Mutations in a minibinder directed at a Phenylobacterium globin domain

The target is a globin domain-containing protein from Phenylobacterium. The site is a mostly helical surface with adjoining loops, where nonpolar side chains lie among charged and polar ones. The binder has 80 residues and meets this site with its second and third helices. All structures and outcomes here are computed predictions that have not been tested experimentally.

Target sequence: MADRGLVVWSLERVGELHGDPTPQVYARLFAASPELEGMFLLDRQGAARGAMLGHVIDTLIDLAGPKAYGANMIYAEMTNHQGLGVPPAQFVTFFDVVRSVFRELLGAEWTAEVDEAWDDTLRDVKSIVAKVEAAQAAA

Starting binder sequence: MEKIDFSKFKGLSKKAKKLVKKAEEILNDDDSDEDESVEKYAEVMSLAFELVKLEPSFANNRYPEIKKAAYEKLILRPLQ

Here is the predicted structure of the unmutated complex.
């Protein structure tokens, strides 16, 4: 059984070692999906990018712990992304990018136990996304 | 431009009412340039996120309504 507290630990540890990882996350996102860069052209100060990452991090902390609001937040964000024409797979990609950046930033501190904790938590994200997709298609 | 009014949101705790009112104030401030509009959009979305944390049922209707109003007023309108 995975120790999801290691997701929270890894998020805090990246902050301790590297500060705000927002630039690294968005650089990797845009390298993987260049078509998204245009969506952020107006965000010259980075406020929207920083806020979006913060919300993703808070969602991950919730899903790794009490599960009080994380599924509701994913539902709300998917509803809004579909209204903007953004596919659900793009939403999941952001979580995978965050994991990839944190794995790189932590290096040797990204142990097998950390890796398993992120796998387990992101499986929940993907399961929630799939349920929301199914519910929206039935509507 | 008509004022954004979320008074139809019923049953709010005192803390939730404060967050909703702050979002209304931001959305009803018409003195934004392009950069300020994106920053205000981010601020309104953070307030809406806090509402979902406080009362997760906000995710169903109220959060999408706040986000739609913010997007239309602060993102779409300035692009026109």
């Amino acid at each position: 059984m995975a120790d999801r507290g290691l997701v929270v630990w890894s998020l805090e540890r990246v902050g301790e070692l590297h500060g705000d990882p927002t630039p690294q996350v968005y650089a990797r996102l845009f390298a993987a999906s260049p078509e998204l860069e245009g969506m952020f052209l107006l965000d010259r100060q980075g406020a929207a990018r920083g806020a979006m990452l913060g919300h993703v991090i808070d969602t991950l902390i919730d899903l790794a712990g009490p599960k009080a609001y994380g599924a509701n937040m994913i539902y709300a964000e998917m509803t809004n992304h579909q209204g903007l024409g953004v596919p659900p797979a793009q939403f999941v990609t952001f979580f995978d990018v965050v994991r990839s950046v944190f794995r790189e930033l932590l290096g040797a501190e990204w142990t097998a136990e950390v890796d398993e904790a992120w796998d387990d938590t992101l499986r929940d994200v993907k399961s929630i996304v799939a349920k929301v997709e199914a519910a929206q298609a039935a509507a | 431009m008509e004022k954004i009014d979320f008074s139809k949101f019923k049953g709010l705790s005192k803390k939730a009412k404060k967050l909703v009112k702050k979002a209304e104030e931001i959305l009803n401030d018409d003195d934004s340039d392009e950069d300020e509009s994106v920053e205000k959009y981010a601020e309104v979305m953070s307030l809406a996120f806090e509402l979902v944390k406080l009362e997760p049922s906000f995710a169903n209707n109220r959060y999408p309504e706040i986000k739609k109003a913010a997007y239309e007023k602060l993102i779409l309108r300035p692009l026109q």

Each step mutates the best binder so far, called the parent sequence, and is compared with it. Mutated residues always belong to the binder.

The first step combines Glu39Arg, Lys53Leu, Ala59Pro and Leu79His. Glu39 grazes target Gln45 and Ala47, while Lys53 lies against target Tyr69 and forms a salt bridge with target Asp58. Ala59 touches target Asn72, and Leu79 touches target Leu42. Per the model, the set probably impairs recognition of the target, and the parent sequence stays. The variant has no reliable pose. Proline may distort the third helix, but its effect cannot be separated from the others.

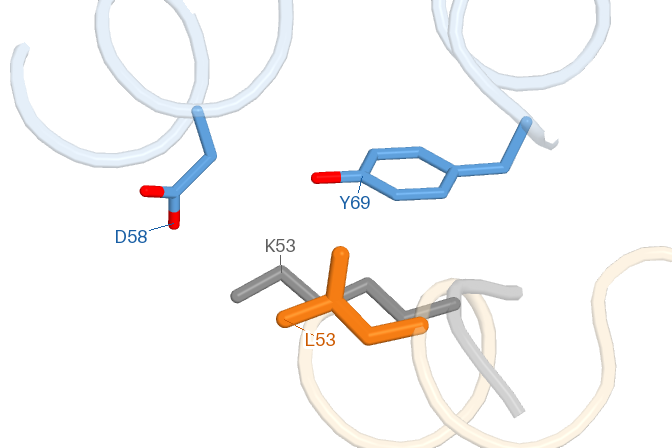
Lys53Leu near target Asp58 and Tyr69, with the old side chain gray, the new one orange and target residues blue. Each close-up shows one of several predicted models, with close polar atoms joined by dashes; only those that persist from model to model count as bonds in the text.

The next step pairs Asp35Asn with Val52His. Asp35 forms a salt bridge with target Arg44, and Val52 rests on target Met73. Once these are introduced, the design is predicted to become a weaker binder, and it is dropped. Its placement is uncertain, though a polar histidine may be a poor partner for the methionine.

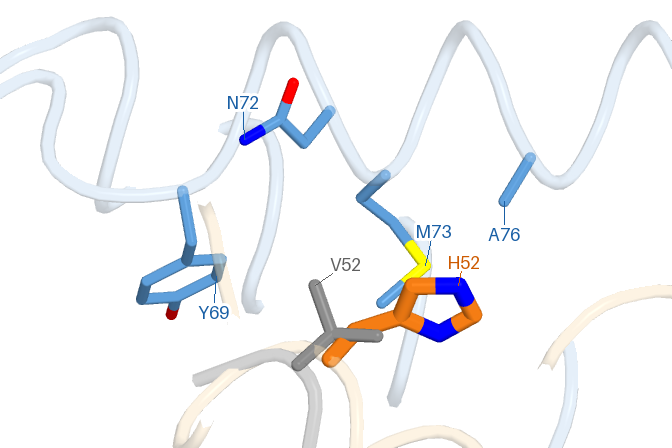
Val52His near target Tyr69, Asn72, Met73 and Ala76.

Val52Ala, Lys53Arg, Tyr63Phe and Pro64Lys follow. Val52 and Lys53 have the contacts described above, and Pro64 brushes target Asn80. Tyr63 lies on target Met73, Ala76 and Glu77 and hydrogen-bonds to that glutamate. For this variant, the modelled interface binds far worse, so the parent sequence remains. No dependable pose emerges. Phenylalanine lacks the hydroxyl that bonds to target Glu77 and alanine offers less packing than valine, so either may contribute.

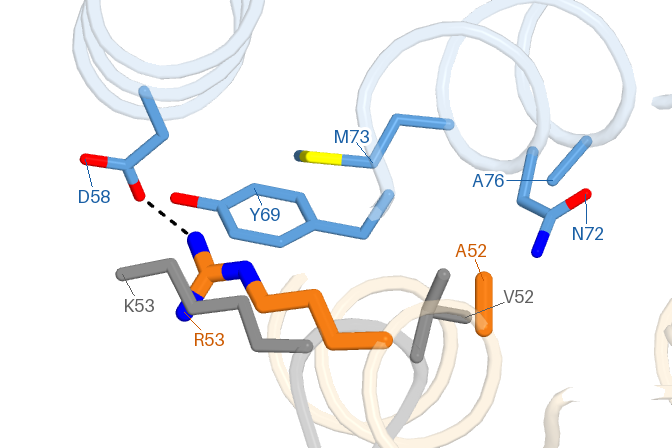
Lys53Arg and Val52Ala near target Asp58, Tyr69, Asn72 and Met73.

Glu39Gln and Pro56Glu are then tested together. Glu39 is peripheral, whereas Pro56 sits against target Tyr69 and Asn72 and makes a backbone hydrogen bond to the latter. The predicted result for binding is a loss relative to the parent sequence, and both are discarded. The model cannot place the variant with confidence. Losing the rigid proline may unsettle the start of the third helix.

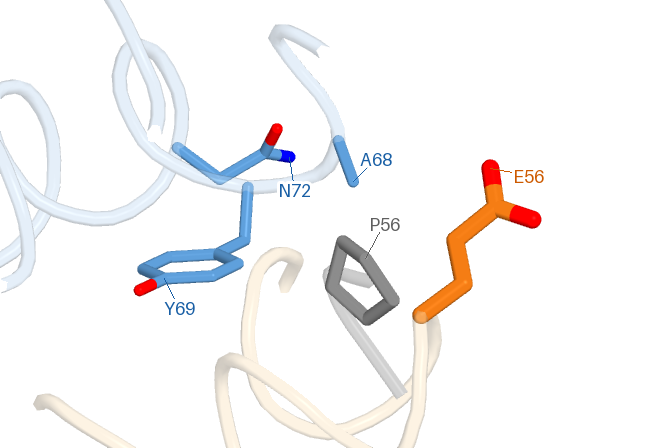
Pro56Glu near target Ala68, Tyr69 and Asn72, with the variant laid onto the earlier design's pose.

The following step makes Phe49Leu, Lys53Val, Pro56Leu and Tyr63Trp. Phe49 contacts target His55, Asp58 and Met73, and the other original residues span target Asp58, Tyr69, Asn72, Met73, Ala76 and Glu77. The model indicates that recognition is probably greatly impaired, and the set is rejected. With no trustworthy pose, the cause is unresolved, although reshaping so much of the central interface at once could explain it.

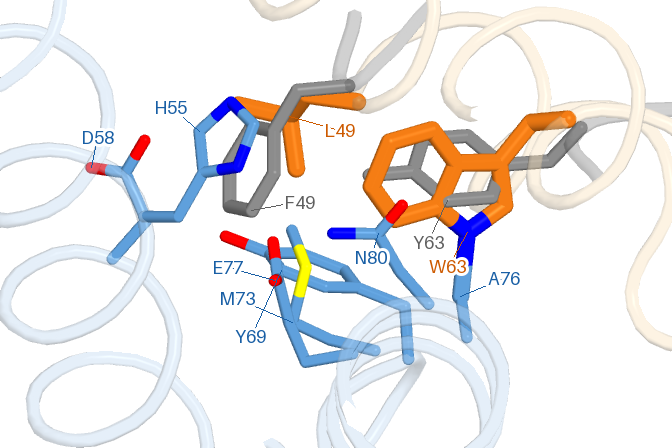
Phe49Leu and Tyr63Trp near target His55, Asp58, Met73, Ala76 and Glu77.

Glu34Asp, Val38Ile, Glu39Asn and Phe49Trp all alter the second helix. Glu34 forms a salt bridge with target Arg44, Val38 touches target Leu42 and Asp43, Glu39 makes little contact, and Phe49 reaches target His55, Asp58 and Met73. With these mutations, the design is expected to become a weaker binder and is set aside. Its pose is unreliable. Aspartate may fall short of the arginine, or the larger side chains may crowd the surface.

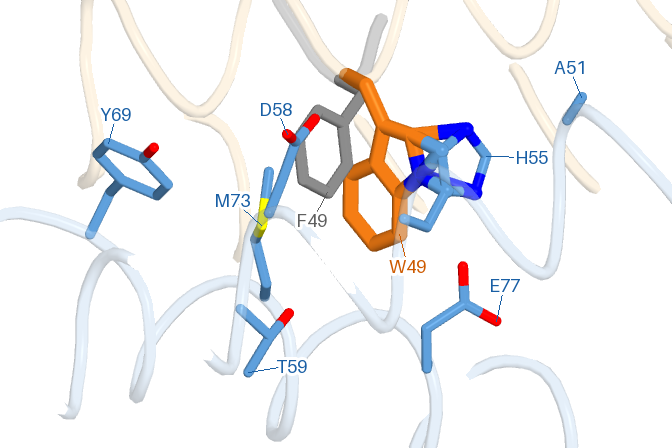
Phe49Trp near target His55, Asp58, Tyr69 and Met73.

Asp35Ile and Ala59Ser change the partners of target Arg44 and Asn72, respectively. The variant is predicted to bind about the same, and the parent sequence is retained. Ile35 leans on target Arg44 without a salt bridge, and Ser59 gains a hydrogen bond to target Asn72. Binder Val52 also reaches that asparagine, while binder Lys53 stops packing against target Asp58. The gains and losses may offset each other, and the charge at position 35 appears dispensable.

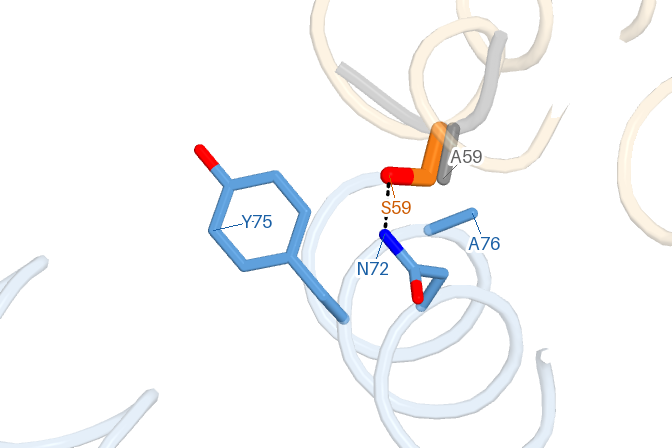
Ala59Ser near target Asn72, Tyr75 and Ala76.

Ala59Phe and Tyr71Trp modify the third helix, where Ala59 meets target Asn72 and Tyr71 meets target Leu84. Computed binding shows a loss against the parent sequence, and neither is kept. No secure pose is found. Position 59 may have room for serine but not for an aromatic ring, although the tryptophan could also be responsible.

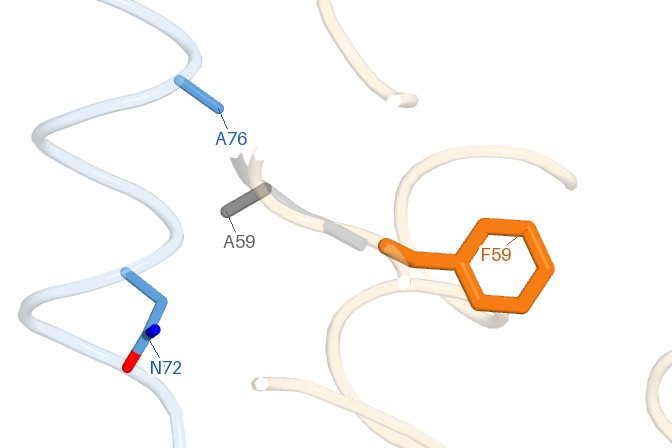
Ala59Phe near target Asn72 and Ala76, with the variant laid onto the earlier design's pose.

Next come Asp35Tyr, Phe49Met, Pro64Lys and Leu79His. The original residues contact target Arg44, the target patch around His55 and Met73, target Asn80 (faintly) and target Leu42, respectively. Per the model, the set probably leaves recognition intact, and the parent sequence is unchanged. Tyr35 covers target Leu42 and Arg44, and Met49 fits against target His55, Met73 and Glu77. Lys64 skims target Thr79, His79 has no lasting contact, and the salt bridge from binder Glu34 disappears. New packing may compensate for these losses, and a flexible methionine seems an acceptable substitute at position 49.

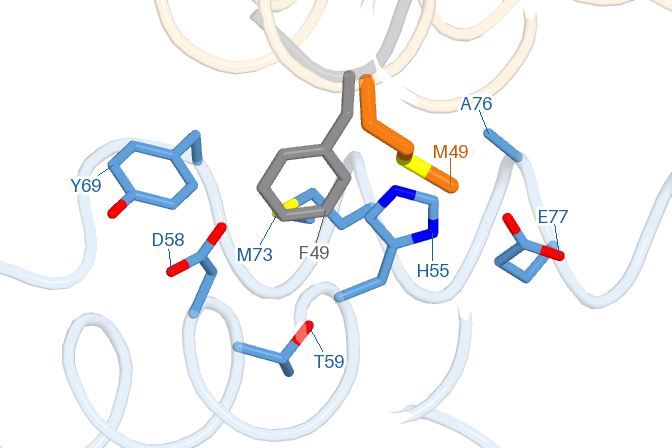
Phe49Met near target His55, Asp58, Met73 and Glu77.

Val52Ile and Ala59Gly replace residues that rest on target Met73 and Asn72. Once they are introduced, the design is predicted to be neither a tighter nor a weaker binder, and they are not adopted. Ile52 preserves the methionine contact, Gly59 only grazes target Ala76, and binder Asn60 reaches target Tyr75. This is consistent with position 52 accepting a branched nonpolar residue and position 59 a small one.

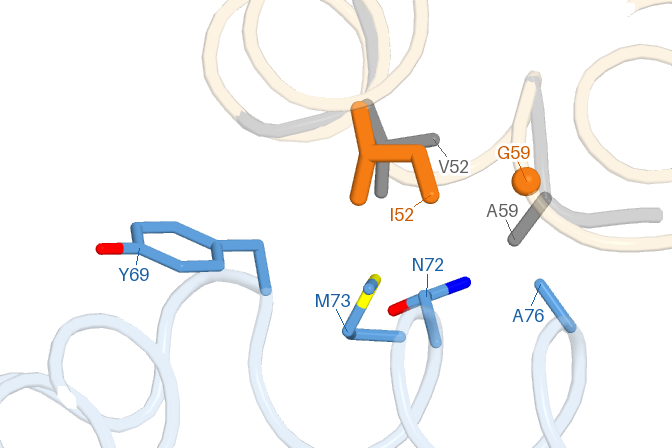
Val52Ile and Ala59Gly near target Asn72, Met73 and Ala76.

The next step introduces Ser46Asn and Tyr71Arg. Ser46 scarcely reaches target Ala51 and His55, and Tyr71 lies on target Leu84. For this variant, the modelled interface binds far better, and it becomes the parent sequence. Asn46 hydrogen-bonds to target His55, while Arg71 hydrogen-bonds to target Asn80 and keeps the leucine contact. Binder Tyr41 now meets target Ala48, and binder Met45 meets target Ala51 and Met52. Binder Lys53 loses target Asp58, and binder Pro56 loses target Tyr69. The two longer polar side chains may seat the helices so that more nonpolar surface is buried, but neither is tested alone.

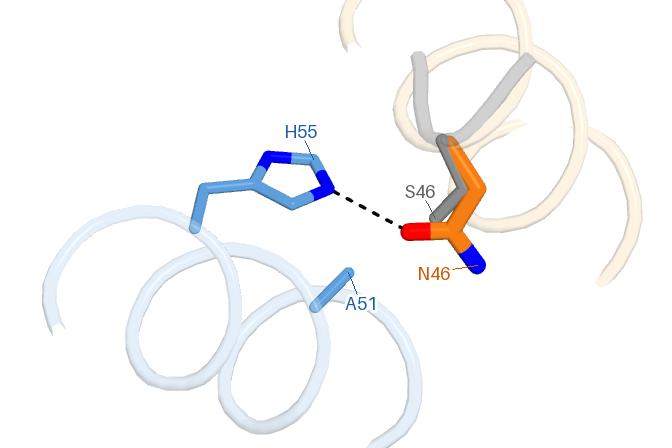
Ser46Asn near target Ala51 and His55.

Glu39Arg and Tyr63Asn are made on this new background. Glu39 brushes target Ala47, and Tyr63 still covers target Met73 and Ala76 and bonds to target Glu77. The predicted result is a large loss in binding, and the pair is discarded. Arg39 remains marginal, while Asn63 barely reaches target Ala76. Binder Met45 leaves target Ala51 and Met52, and binder Glu50 approaches the like-charged target Asp58, which again pairs with binder Lys53. Losing the tyrosine is the likelier cause, since every variant that replaces it fares far worse, though always alongside other mutations.

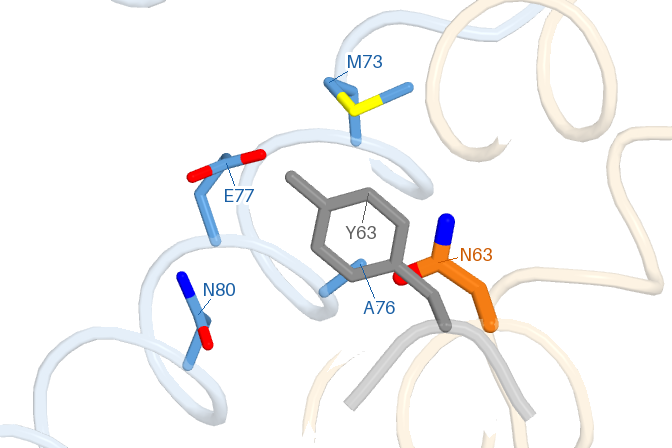
Tyr63Asn near target Met73, Ala76, Glu77 and Asn80.

Met45Glu is then paired with Glu72Tyr. Met45 sits on target Ala48, Ala51 and Met52, whereas Glu72 has no stable target contact. The model suggests that the pair probably impairs recognition, and it is not retained. Glu45 only skims target His55, and Tyr72 stays clear of the target. A carboxylate probably suits this nonpolar patch poorly, and the return of the salt bridge between binder Lys53 and target Asp58 does not appear to compensate.

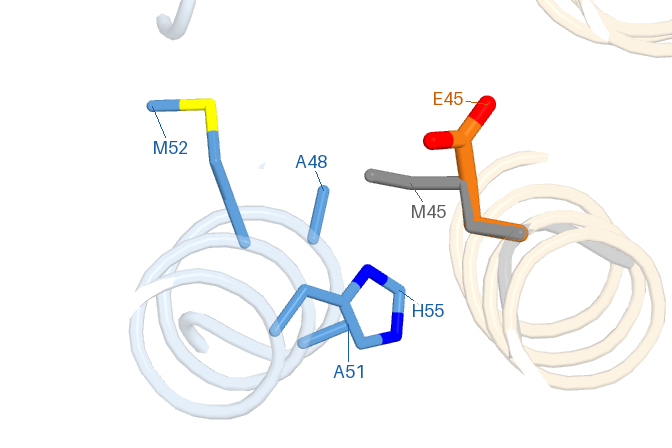
Met45Glu near target Ala48, Ala51, Met52 and His55.

Met45Ile and Asn46Ile replace the same methionine and its neighbour, which hydrogen-bonds to target His55. With both in place, the design is expected to become a much weaker binder, so the parent sequence stands. Ile45 holds target Ala51 and Met52 but loses target Ala48, and Ile46 touches target Ala51 without bonding to the histidine. Binder Glu50 again nears target Asp58, and binder Lys53 pairs with that aspartate. Hydrophobicity alone seems insufficient here, where the reach of methionine and the amide of asparagine may both matter.

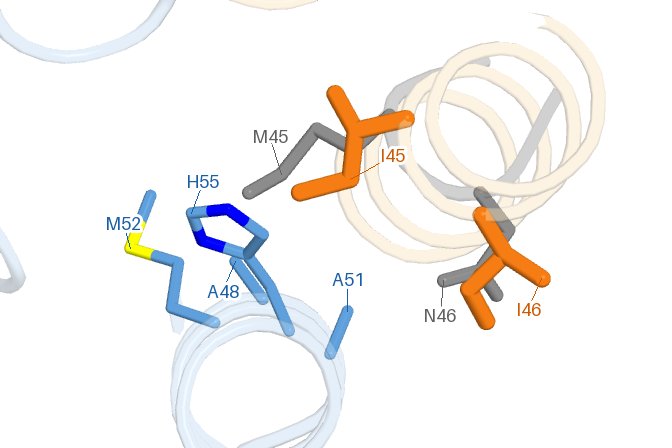
Met45Ile and Asn46Ile near target Ala48, Ala51, Met52 and His55.

Another step combines Glu39Leu, Glu50Lys, Lys67Arg and Pro78Leu. Glu39 grazes target Ala47, and Glu50 and Pro78 have no persistent target contact. Lys67 forms a salt bridge with target Glu77 and touches target Asn80. This variant is predicted to bind better and becomes the parent sequence. Leu39 meets target Gln45, Leu78 meets target Leu42, and Arg67 preserves both lysine contacts. Lys50 makes no steady contact, while binder Lys53 regains its salt bridge with target Asp58. Added packing and the removal of a negative charge near that aspartate may both help, but no single mutation can be credited.

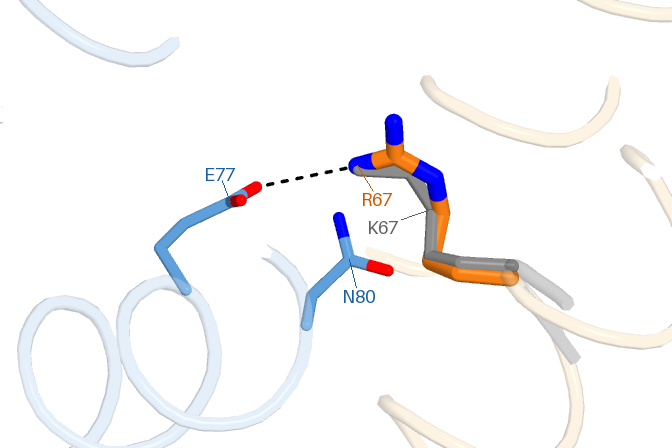
Lys67Arg near target Glu77 and Asn80.

Leu27Ile, in the first helix, and Lys73Tyr, in the third, change residues with no stable target contact. Computed binding shows a gain over the parent sequence, and both are kept. Neither new side chain engages the target. Binder Phe49 gains target Tyr69, and the Lys53 salt bridge is lost again. These contacts do not clearly explain the gain, which may arise within the binder's own fold.

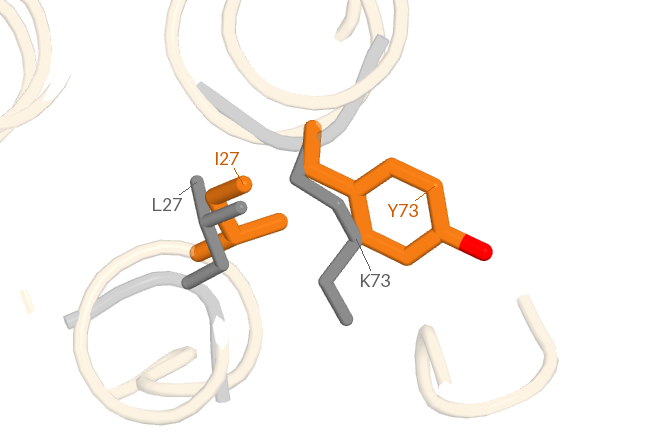
Leu27Ile and Lys73Tyr, with no target residue close enough to be drawn.

This variant is the best overall, carrying Leu27Ile, Glu39Leu, Ser46Asn, Glu50Lys, Lys67Arg, Tyr71Arg, Lys73Tyr and Pro78Leu. It is predicted to bind far better than the starting design, with a confidently modelled interface.

Final binder sequence: MEKIDFSKFKGLSKKAKKLVKKAEEIINDDDSDEDESVLKYAEVMNLAFKLVKLEPSFANNRYPEIRKAAREYLILRLLQ

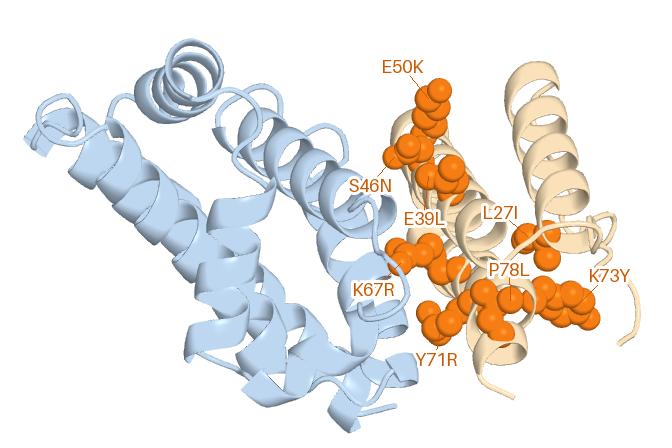
The final complex, with the target pale blue, the binder pale orange and side chains that differ from the start as orange spheres.

The predictions favor a binder that covers the target's nonpolar patches and supplies well-placed polar partners beside them. On the second helix, this means Tyr41 and a long nonpolar Met45 over target Ala48, Ala51 and Met52, with the Asn46 amide bonded to target His55. Phenylalanine or methionine at position 49 and valine or isoleucine at 52 cover target Met73. On the third helix, Pro56 and a small residue at 59 face target Asn72, Tyr63 and a basic residue at 67 engage target Glu77, and Arg71 reaches target Asn80 and Leu84. At the edge, binder Val38, Leu78 and Leu79 surround target Leu42, while the salt bridges to target Arg44 and Asp58 appear less essential.

The predictions disfavor replacing binder Tyr63 or Pro56, putting an acidic or branched residue at 45, losing the hydrogen bond at 46, and placing histidine at 52 or proline or a bulky ring at 59. Because every step combines mutations, each of these preferences remains an inference.